# Editing a minibinder against a MoaD/ThiS family protein

The target was a MoaD/ThiS family protein from Ectothiorhodospiraceae.

Target sequence: MRVTVSASIMLEDYLPTTESDGQNENSERTITLDLPEASGPLDVMKAAGIPEDAAPLISLNGAVIPRSRQSEQTINEGDHLHFMPSLKGG

Starting binder: MVEVFEAENADGEIQYLFRFEKNRPADAQAARDKKGNFKFVVNRPMTLEELQEVLKALKEYLKSQ

Predicted complex (target, then binder):
Amino acid sequence: MRVTVSASIMLEDYLPTTESDGQNENSERTITLDLPEASGPLDVMKAAGIPEDAAPLISLNGAVIPRSRQSEQTINEGDHLHFMPSLKGG
Amino acid sequence: MVEVFEAENADGEIQYLFRFEKNRPADAQAARDKKGNFKFVVNRPMTLEELQEVLKALKEYLKSQ
């Protein structure tokens, strides 16, 4: 199963540089990952190199996945995941 | 015009997301502290005009609550 991944400017440096294939379209790096069937968003996060303690927001095809549903969310061939920082109050 | 929507941070607190194009990842984010001050993060380079639209949209969103 193949998915594409991008990240906001604060998280972009975690992504592998050797597999960037979307940089020329939006000035953002997009990588392609090949993951086992039934992989979830948290598996994509690990494969993309984003540390678990970053606790990012995860967008699936433009829709933010509620944090409580990240472990149960289904991902399909060709989906796009985008990772954003989790912004905390003071 | 910029769309404002909510998401939960890692601690379950509400943060605000700002999107200039539907079906795209958020372009900016904000969270409010206990004193009512806001922290902002941009997720891509933004113009001053875009930042002004984010602030305007947040104020209007909060008024409509």

All structures and binding outcomes here were computed predictions, with nothing measured.

Round 1. Following edits that put glutamate in place of Ala7 and Leu17, glutamine in place of Ala30 and methionine in place of Arg32, the binder showed impaired predicted binding. Neither version docked convincingly, so contacts could not explain why. The starting design remained the incumbent, the best so far.

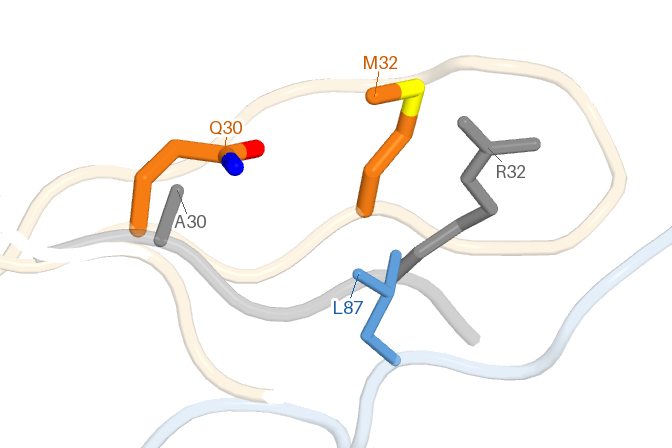
Methionine in place of Arg32 and glutamine in place of Ala30 near target Leu87, with the old binder overlaid on the new pose (old side chains gray, new orange, target blue). Here and below, any dashes link polar atoms that lie close in one sampled model; the discussion ignores those that don't recur across predictions.

Round 2. The binder took glutamate in place of Gln15, proline in place of Lys22, isoleucine in place of Ala31 and glutamine in place of Ser64, and its predicted affinity held roughly steady. Its placement stayed uncertain, and the edits were dropped.

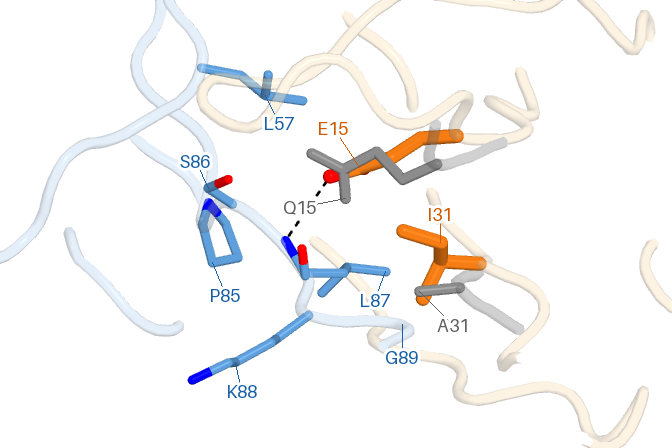
Glutamate in place of Gln15 and isoleucine in place of Ala31, with target Leu57 and Pro85 through Gly89.

Round 3. With aspartate in place of Glu8, asparagine in place of Asp11 and Gln29, and leucine in place of Arg44, the binder was predicted to rank below the incumbent. There was no reliable interface to interpret.

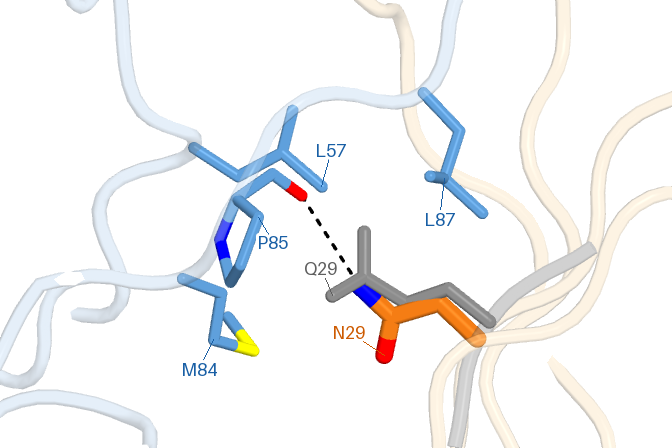
Asparagine in place of Gln29, near target Leu57, Met84, Pro85 and Leu87.

Round 4. Carrying valine in place of Gln29, aspartate in place of Ala30, lysine in place of Asn43 and leucine in place of Arg44, the binder formed a weaker modelled interaction than the incumbent. Its position was again unresolved.

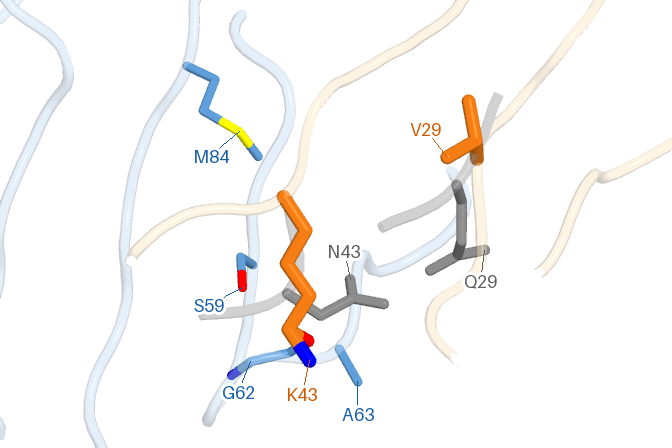
Lysine in place of Asn43 and valine in place of Gln29, with target Ser59, Gly62 and Met84 and the old binder overlaid on the new pose.

Round 5. Following edits that put asparagine in place of Asp11, glutamine in place of Glu13, arginine in place of Asn23 and methionine in place of Gln29, predicted binding was essentially unchanged. No trustworthy arrangement emerged, and the starting design stayed.

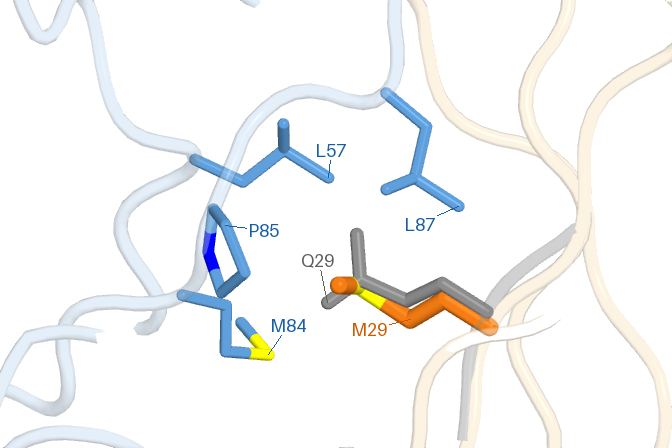
Methionine in place of Gln29, near target Leu57, Met84, Pro85 and Leu87.

Round 6. The binder received leucine in place of Ala10 and isoleucine in place of Ala31, and its predicted affinity rose. It now docked in a definite way. Its loop residue Leu10 lay against target Ala55, Leu57, Arg67 and Ser86, hydrogen-bonding to Arg67 and Ser86 through its backbone. On the binder's third strand, Ile31 covered Leu87, Lys88 and Gly89 in the target's tail. Larger nonpolar side chains plausibly buried more surface, though neither edit was tested alone, and Ile31 had brought no gain among the edits of round 2. Both were kept.

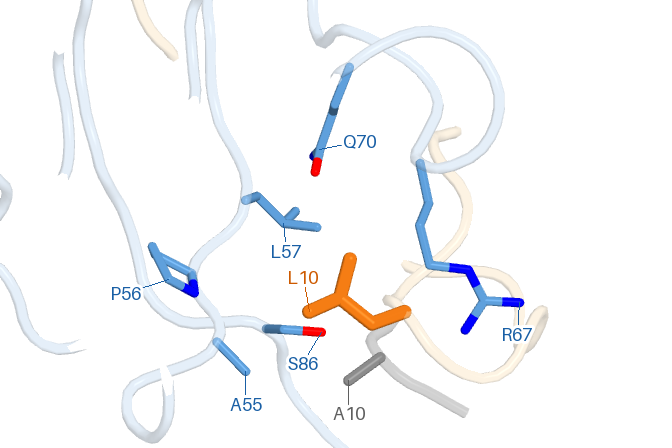
Leucine in place of Ala10, near target Ala55, Leu57, Arg67 and Ser86.

Round 7. With alanine in place of Leu10, arginine in place of Lys39, proline in place of Val42 and lysine in place of Pro45, the binder was predicted to outrank the incumbent, and replaced it. Binder Ala10 gave up leucine's packing but kept the backbone bond to target Ser86, so bulk there was evidently dispensable. Arg39, like the lysine before it, bonded to the backbone of target Lys88. Binder position 42 stopped grazing target Ile9, while position 45 shifted its faint contact from target Ser27 to Ile9. Elsewhere, the backbones of binder Glu8 and Asn9 gained hydrogen bonds to target Arg67, binder Gln15 met target Leu57, and binder Ala7 left target Val64. The smaller alanine may have let the loop settle, but no edit was isolated.

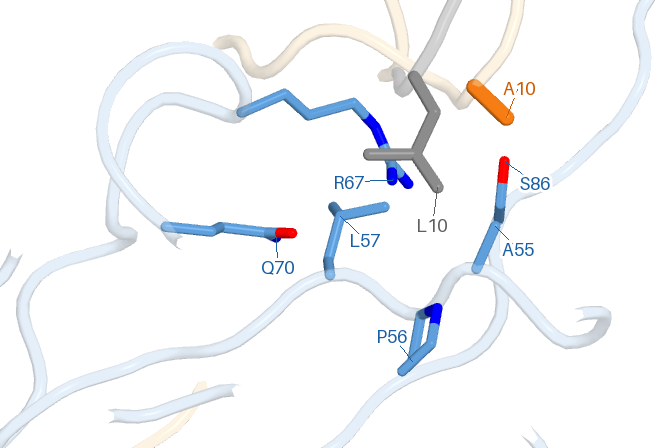
Alanine in place of Leu10, near target Ala55, Leu57, Arg67 and Ser86.

Round 8. Carrying phenylalanine in place of Asn9 and glutamate in place of Arg24, the binder formed a weaker predicted interaction than the incumbent. On the first strand, Asn9 had bonded to target Arg67 and the backbone of target Leu87, whereas phenylalanine held no lasting contact. Binder position 24 lost its light touch on target Gly62, and the binder docked differently. Phenylalanine's ring cannot replace an amide's hydrogen bonding, which may have contributed.

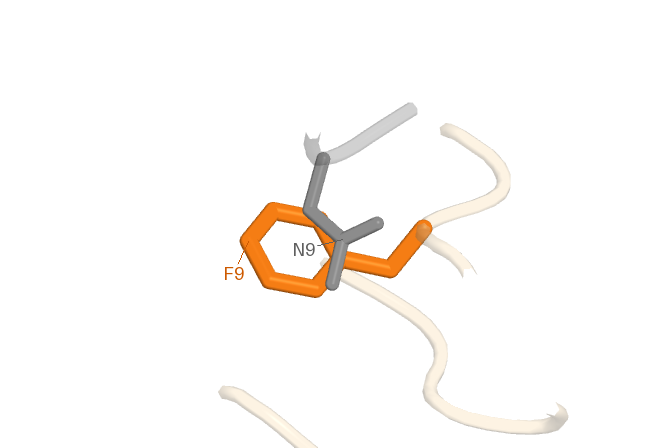
Phenylalanine in place of Asn9, with the old binder overlaid on the new pose and no target residue near enough to draw.

Round 9. Following edits that put asparagine in place of Gln15 and Gln29, threonine in place of Arg19 and isoleucine in place of Arg39, predicted binding was severely impaired. These strand residues had all hydrogen-bonded to the target's backbone: Gln15 to target Leu87, Gln29 to target Pro85, Arg19 to target Gly62 and Arg39 to target Lys88. The variant could not be placed reliably. Shorter or nonpolar side chains probably could not sustain those bonds, though individual costs were unknown.

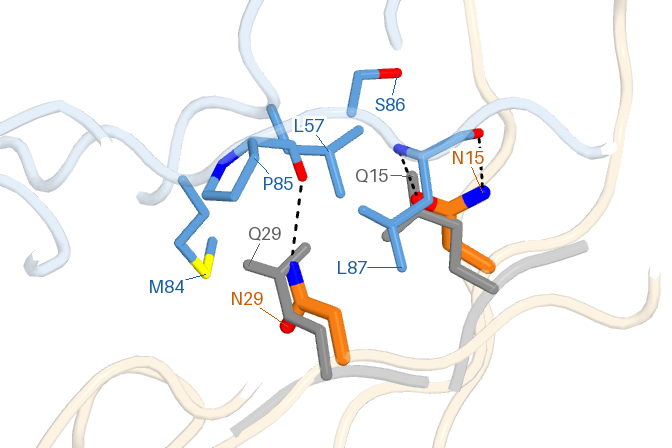
Asparagine in place of Gln15 and Gln29, with target Leu57 and Met84 through Leu87.

Round 10. The binder took proline in place of Ala26, and its predicted affinity rose. This loop alanine had only brushed target Met84, while proline rested against both Val64 and Met84. Its ring likely suited that nonpolar patch and may also have stiffened the loop. The edit was carried forward.

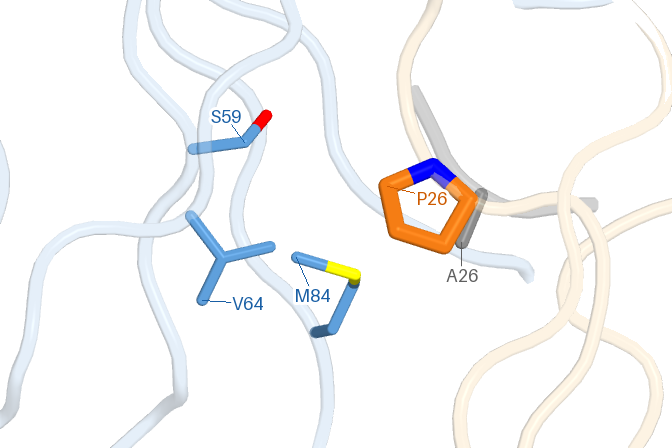
Proline in place of Ala26, near target Ser59, Val64 and Met84.

Round 11. With glutamate in place of Gln15, glycine in place of Asn23, alanine in place of Pro26 and proline in place of Lys45, the binder was predicted to rank far below the incumbent. It no longer docked convincingly. Unlike glutamine, a charged glutamate side chain cannot donate a hydrogen bond, and it would have faced nonpolar target Leu57 and Leu87. That mismatch and the removal of the helpful Pro26 were both plausible causes.

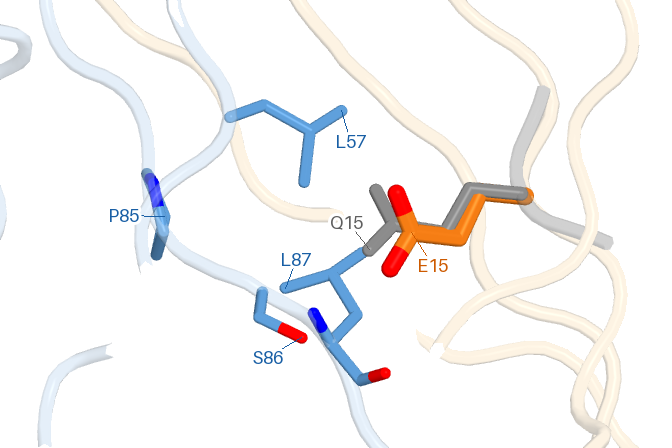
Glutamate in place of Gln15 near target Leu57 and Pro85 through Leu87, with the variant overlaid on the earlier pose.

Round 12. Carrying only glycine in place of Asn23, the binder formed a modelled interaction that about matched the incumbent's. Either loop residue merely skimmed target Asn61 and Gly62, suggesting that this edit had mattered little in round 11. The incumbent kept Asn23.

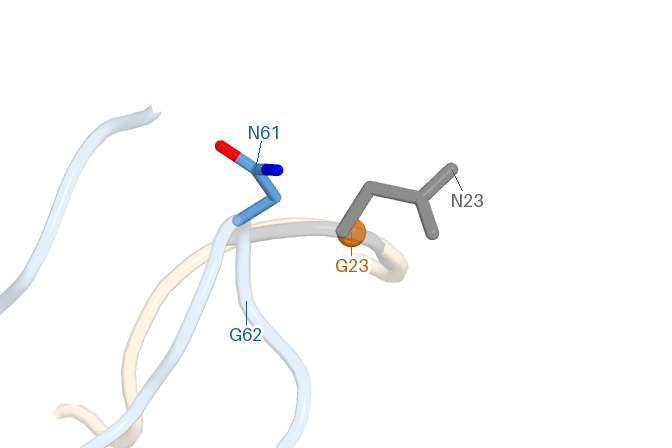
Glycine in place of Asn23, beside target Asn61 and Gly62.

Round 13. Following edits that put isoleucine in place of Phe5, leucine in place of Phe40, arginine in place of Leu51 and methionine in place of Leu55, predicted binding improved. Binder Ile5 leaned on target Val64, as phenylalanine had. The binder's strand position 40 and helix positions 51 and 55 had no persistent target contact before or after. A backbone hydrogen bond appeared between binder Arg32 and target Gly90, perhaps through repacking within the binder, but the contacts singled out no edit. All four were kept.

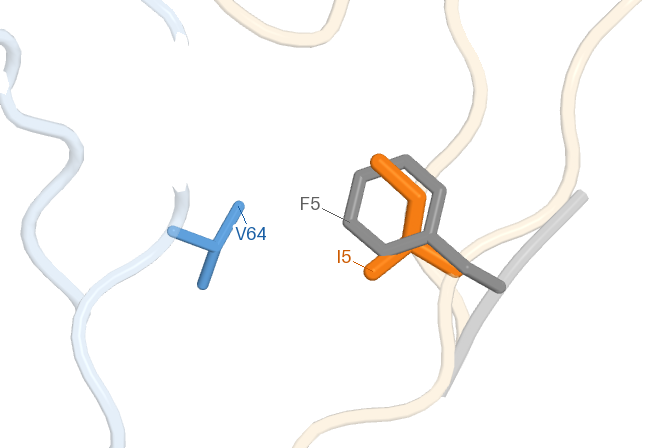
Isoleucine in place of Phe5, beside target Val64.

Round 14. The binder received valine in place of Asn43, and its predicted affinity fell sharply. This loop position still touched target Ser8 but lost its backbone-to-backbone bond with target Ile9. Valine branches close to the main chain and may have disfavored a loop shape that asparagine allowed. New contacts elsewhere, with target Leu57, Met84 and Pro85, did not compensate.

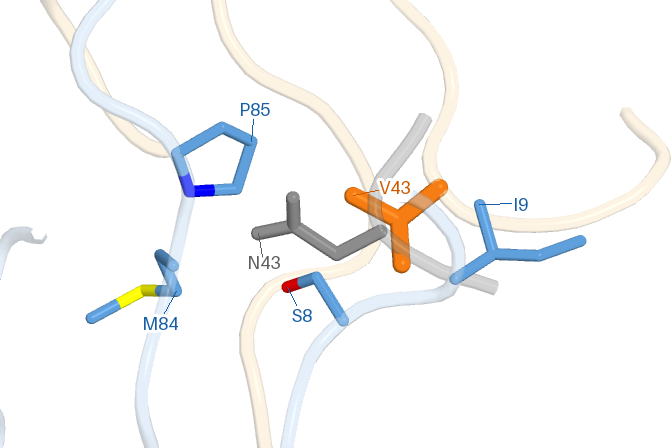
Valine in place of Asn43, with target Ser8, Ile9, Met84 and Pro85.

Round 15. With valine in place of Glu8 and histidine in place of Asn9, the binder was expected to rank far below the incumbent. Histidine kept the bond to the backbone of target Leu87 and added packing and a hydrogen bond with target Ser86, while binder Arg24 gained a salt bridge to target Glu28. However, both edited positions lost their backbone bonds to target Arg67, as did binder Ala10 to target Ser86 and binder Arg32 to target Gly90. That backbone network apparently mattered more than the additions.

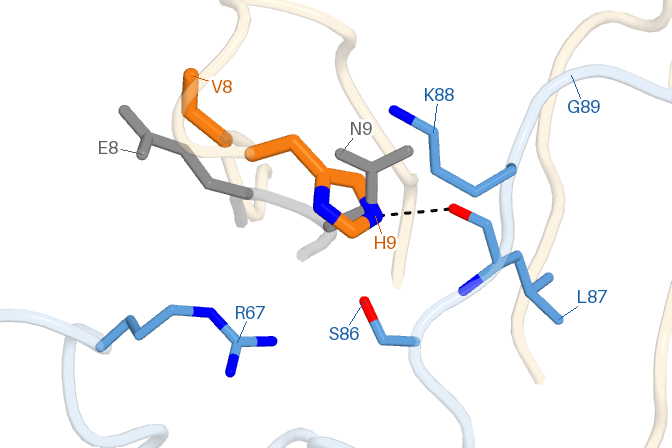
Valine in place of Glu8 and histidine in place of Asn9, with target Arg67 and Ser86 through Gly89.

Round 16. Carrying valine in place of Pro25 and tryptophan in place of Gln29, the binder formed a weaker predicted interaction than the incumbent. Valine preserved proline's contact with target His82. Tryptophan spread over target Ser8, Met84 and Pro85, but gave up glutamine's contact with target Leu87 and its bond to the Pro85 backbone. Binder Leu17 moved from target Leu57 and Val64 to Met84, and binder Asn43 lost its bond to target Ile9. The bulky ring may have nudged the interface out of alignment, though it was not tested alone.

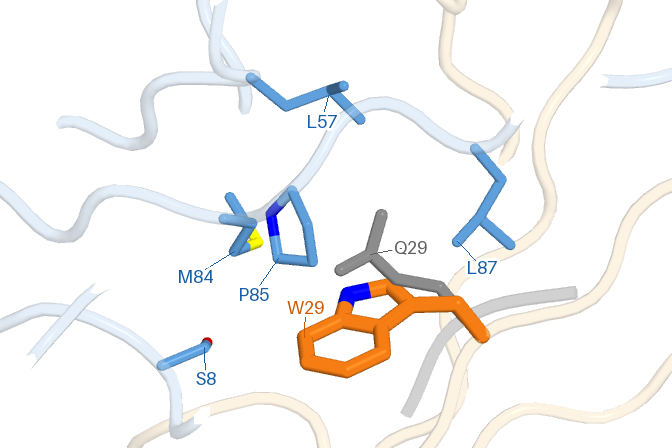
Tryptophan in place of Gln29, near target Ser8, Met84, Pro85 and Leu87.

The best design overall came from round 13, with a confidently modelled interface and far better predicted binding than the start. It differed from the start in carrying Ile5, Pro26, Ile31, Arg39, Leu40, Pro42, Lys45, Arg51 and Met55.

Final binder: MVEVIEAENADGEIQYLFRFEKNRPPDAQAIRDKKGNFRLVPNRKMTLEERQEVMKALKEYLKSQ

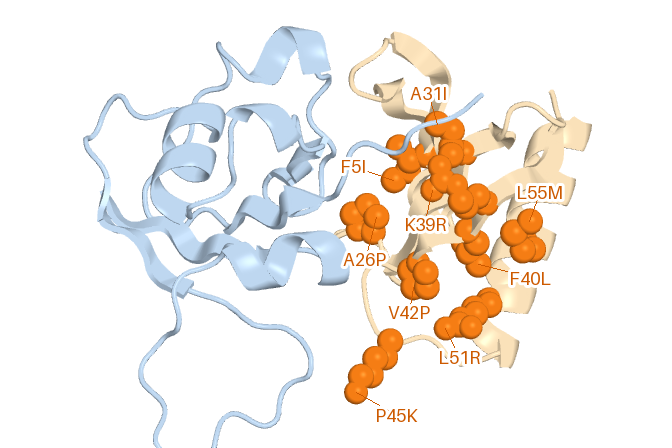
The final complex, with the target pale blue, the binder pale orange and side chains that differ from the start as orange spheres.

The predictions favored a binder that hydrogen-bonded to the target's backbone, especially along its tail. That called for donor side chains of suitable reach: binder Asn9 and Gln15 for target Leu87, binder Gln29 for target Pro85, and binder Arg39 and Arg19 for target Lys88 and Gly62, respectively. The binder's own backbone added bonds from positions 8 to 10 to target Arg67 and Ser86, from Arg32 to target Gly90, and from Asn43 to target Ile9.

Around those bonds, the predictions favored moderately sized nonpolar side chains: binder Ile31 along the tail, binder Ile5 and Leu17 on target Val64, and binder Pro26 on target Met84. Alanine sufficed at binder position 10. They disfavored valine at binder position 43 and, on the less direct evidence of combined edits, aromatic rings at 9 or 29, a negative charge at 15, and shortened donors. Extra contacts did not pay in the models when they came at the expense of the backbone hydrogen bonds.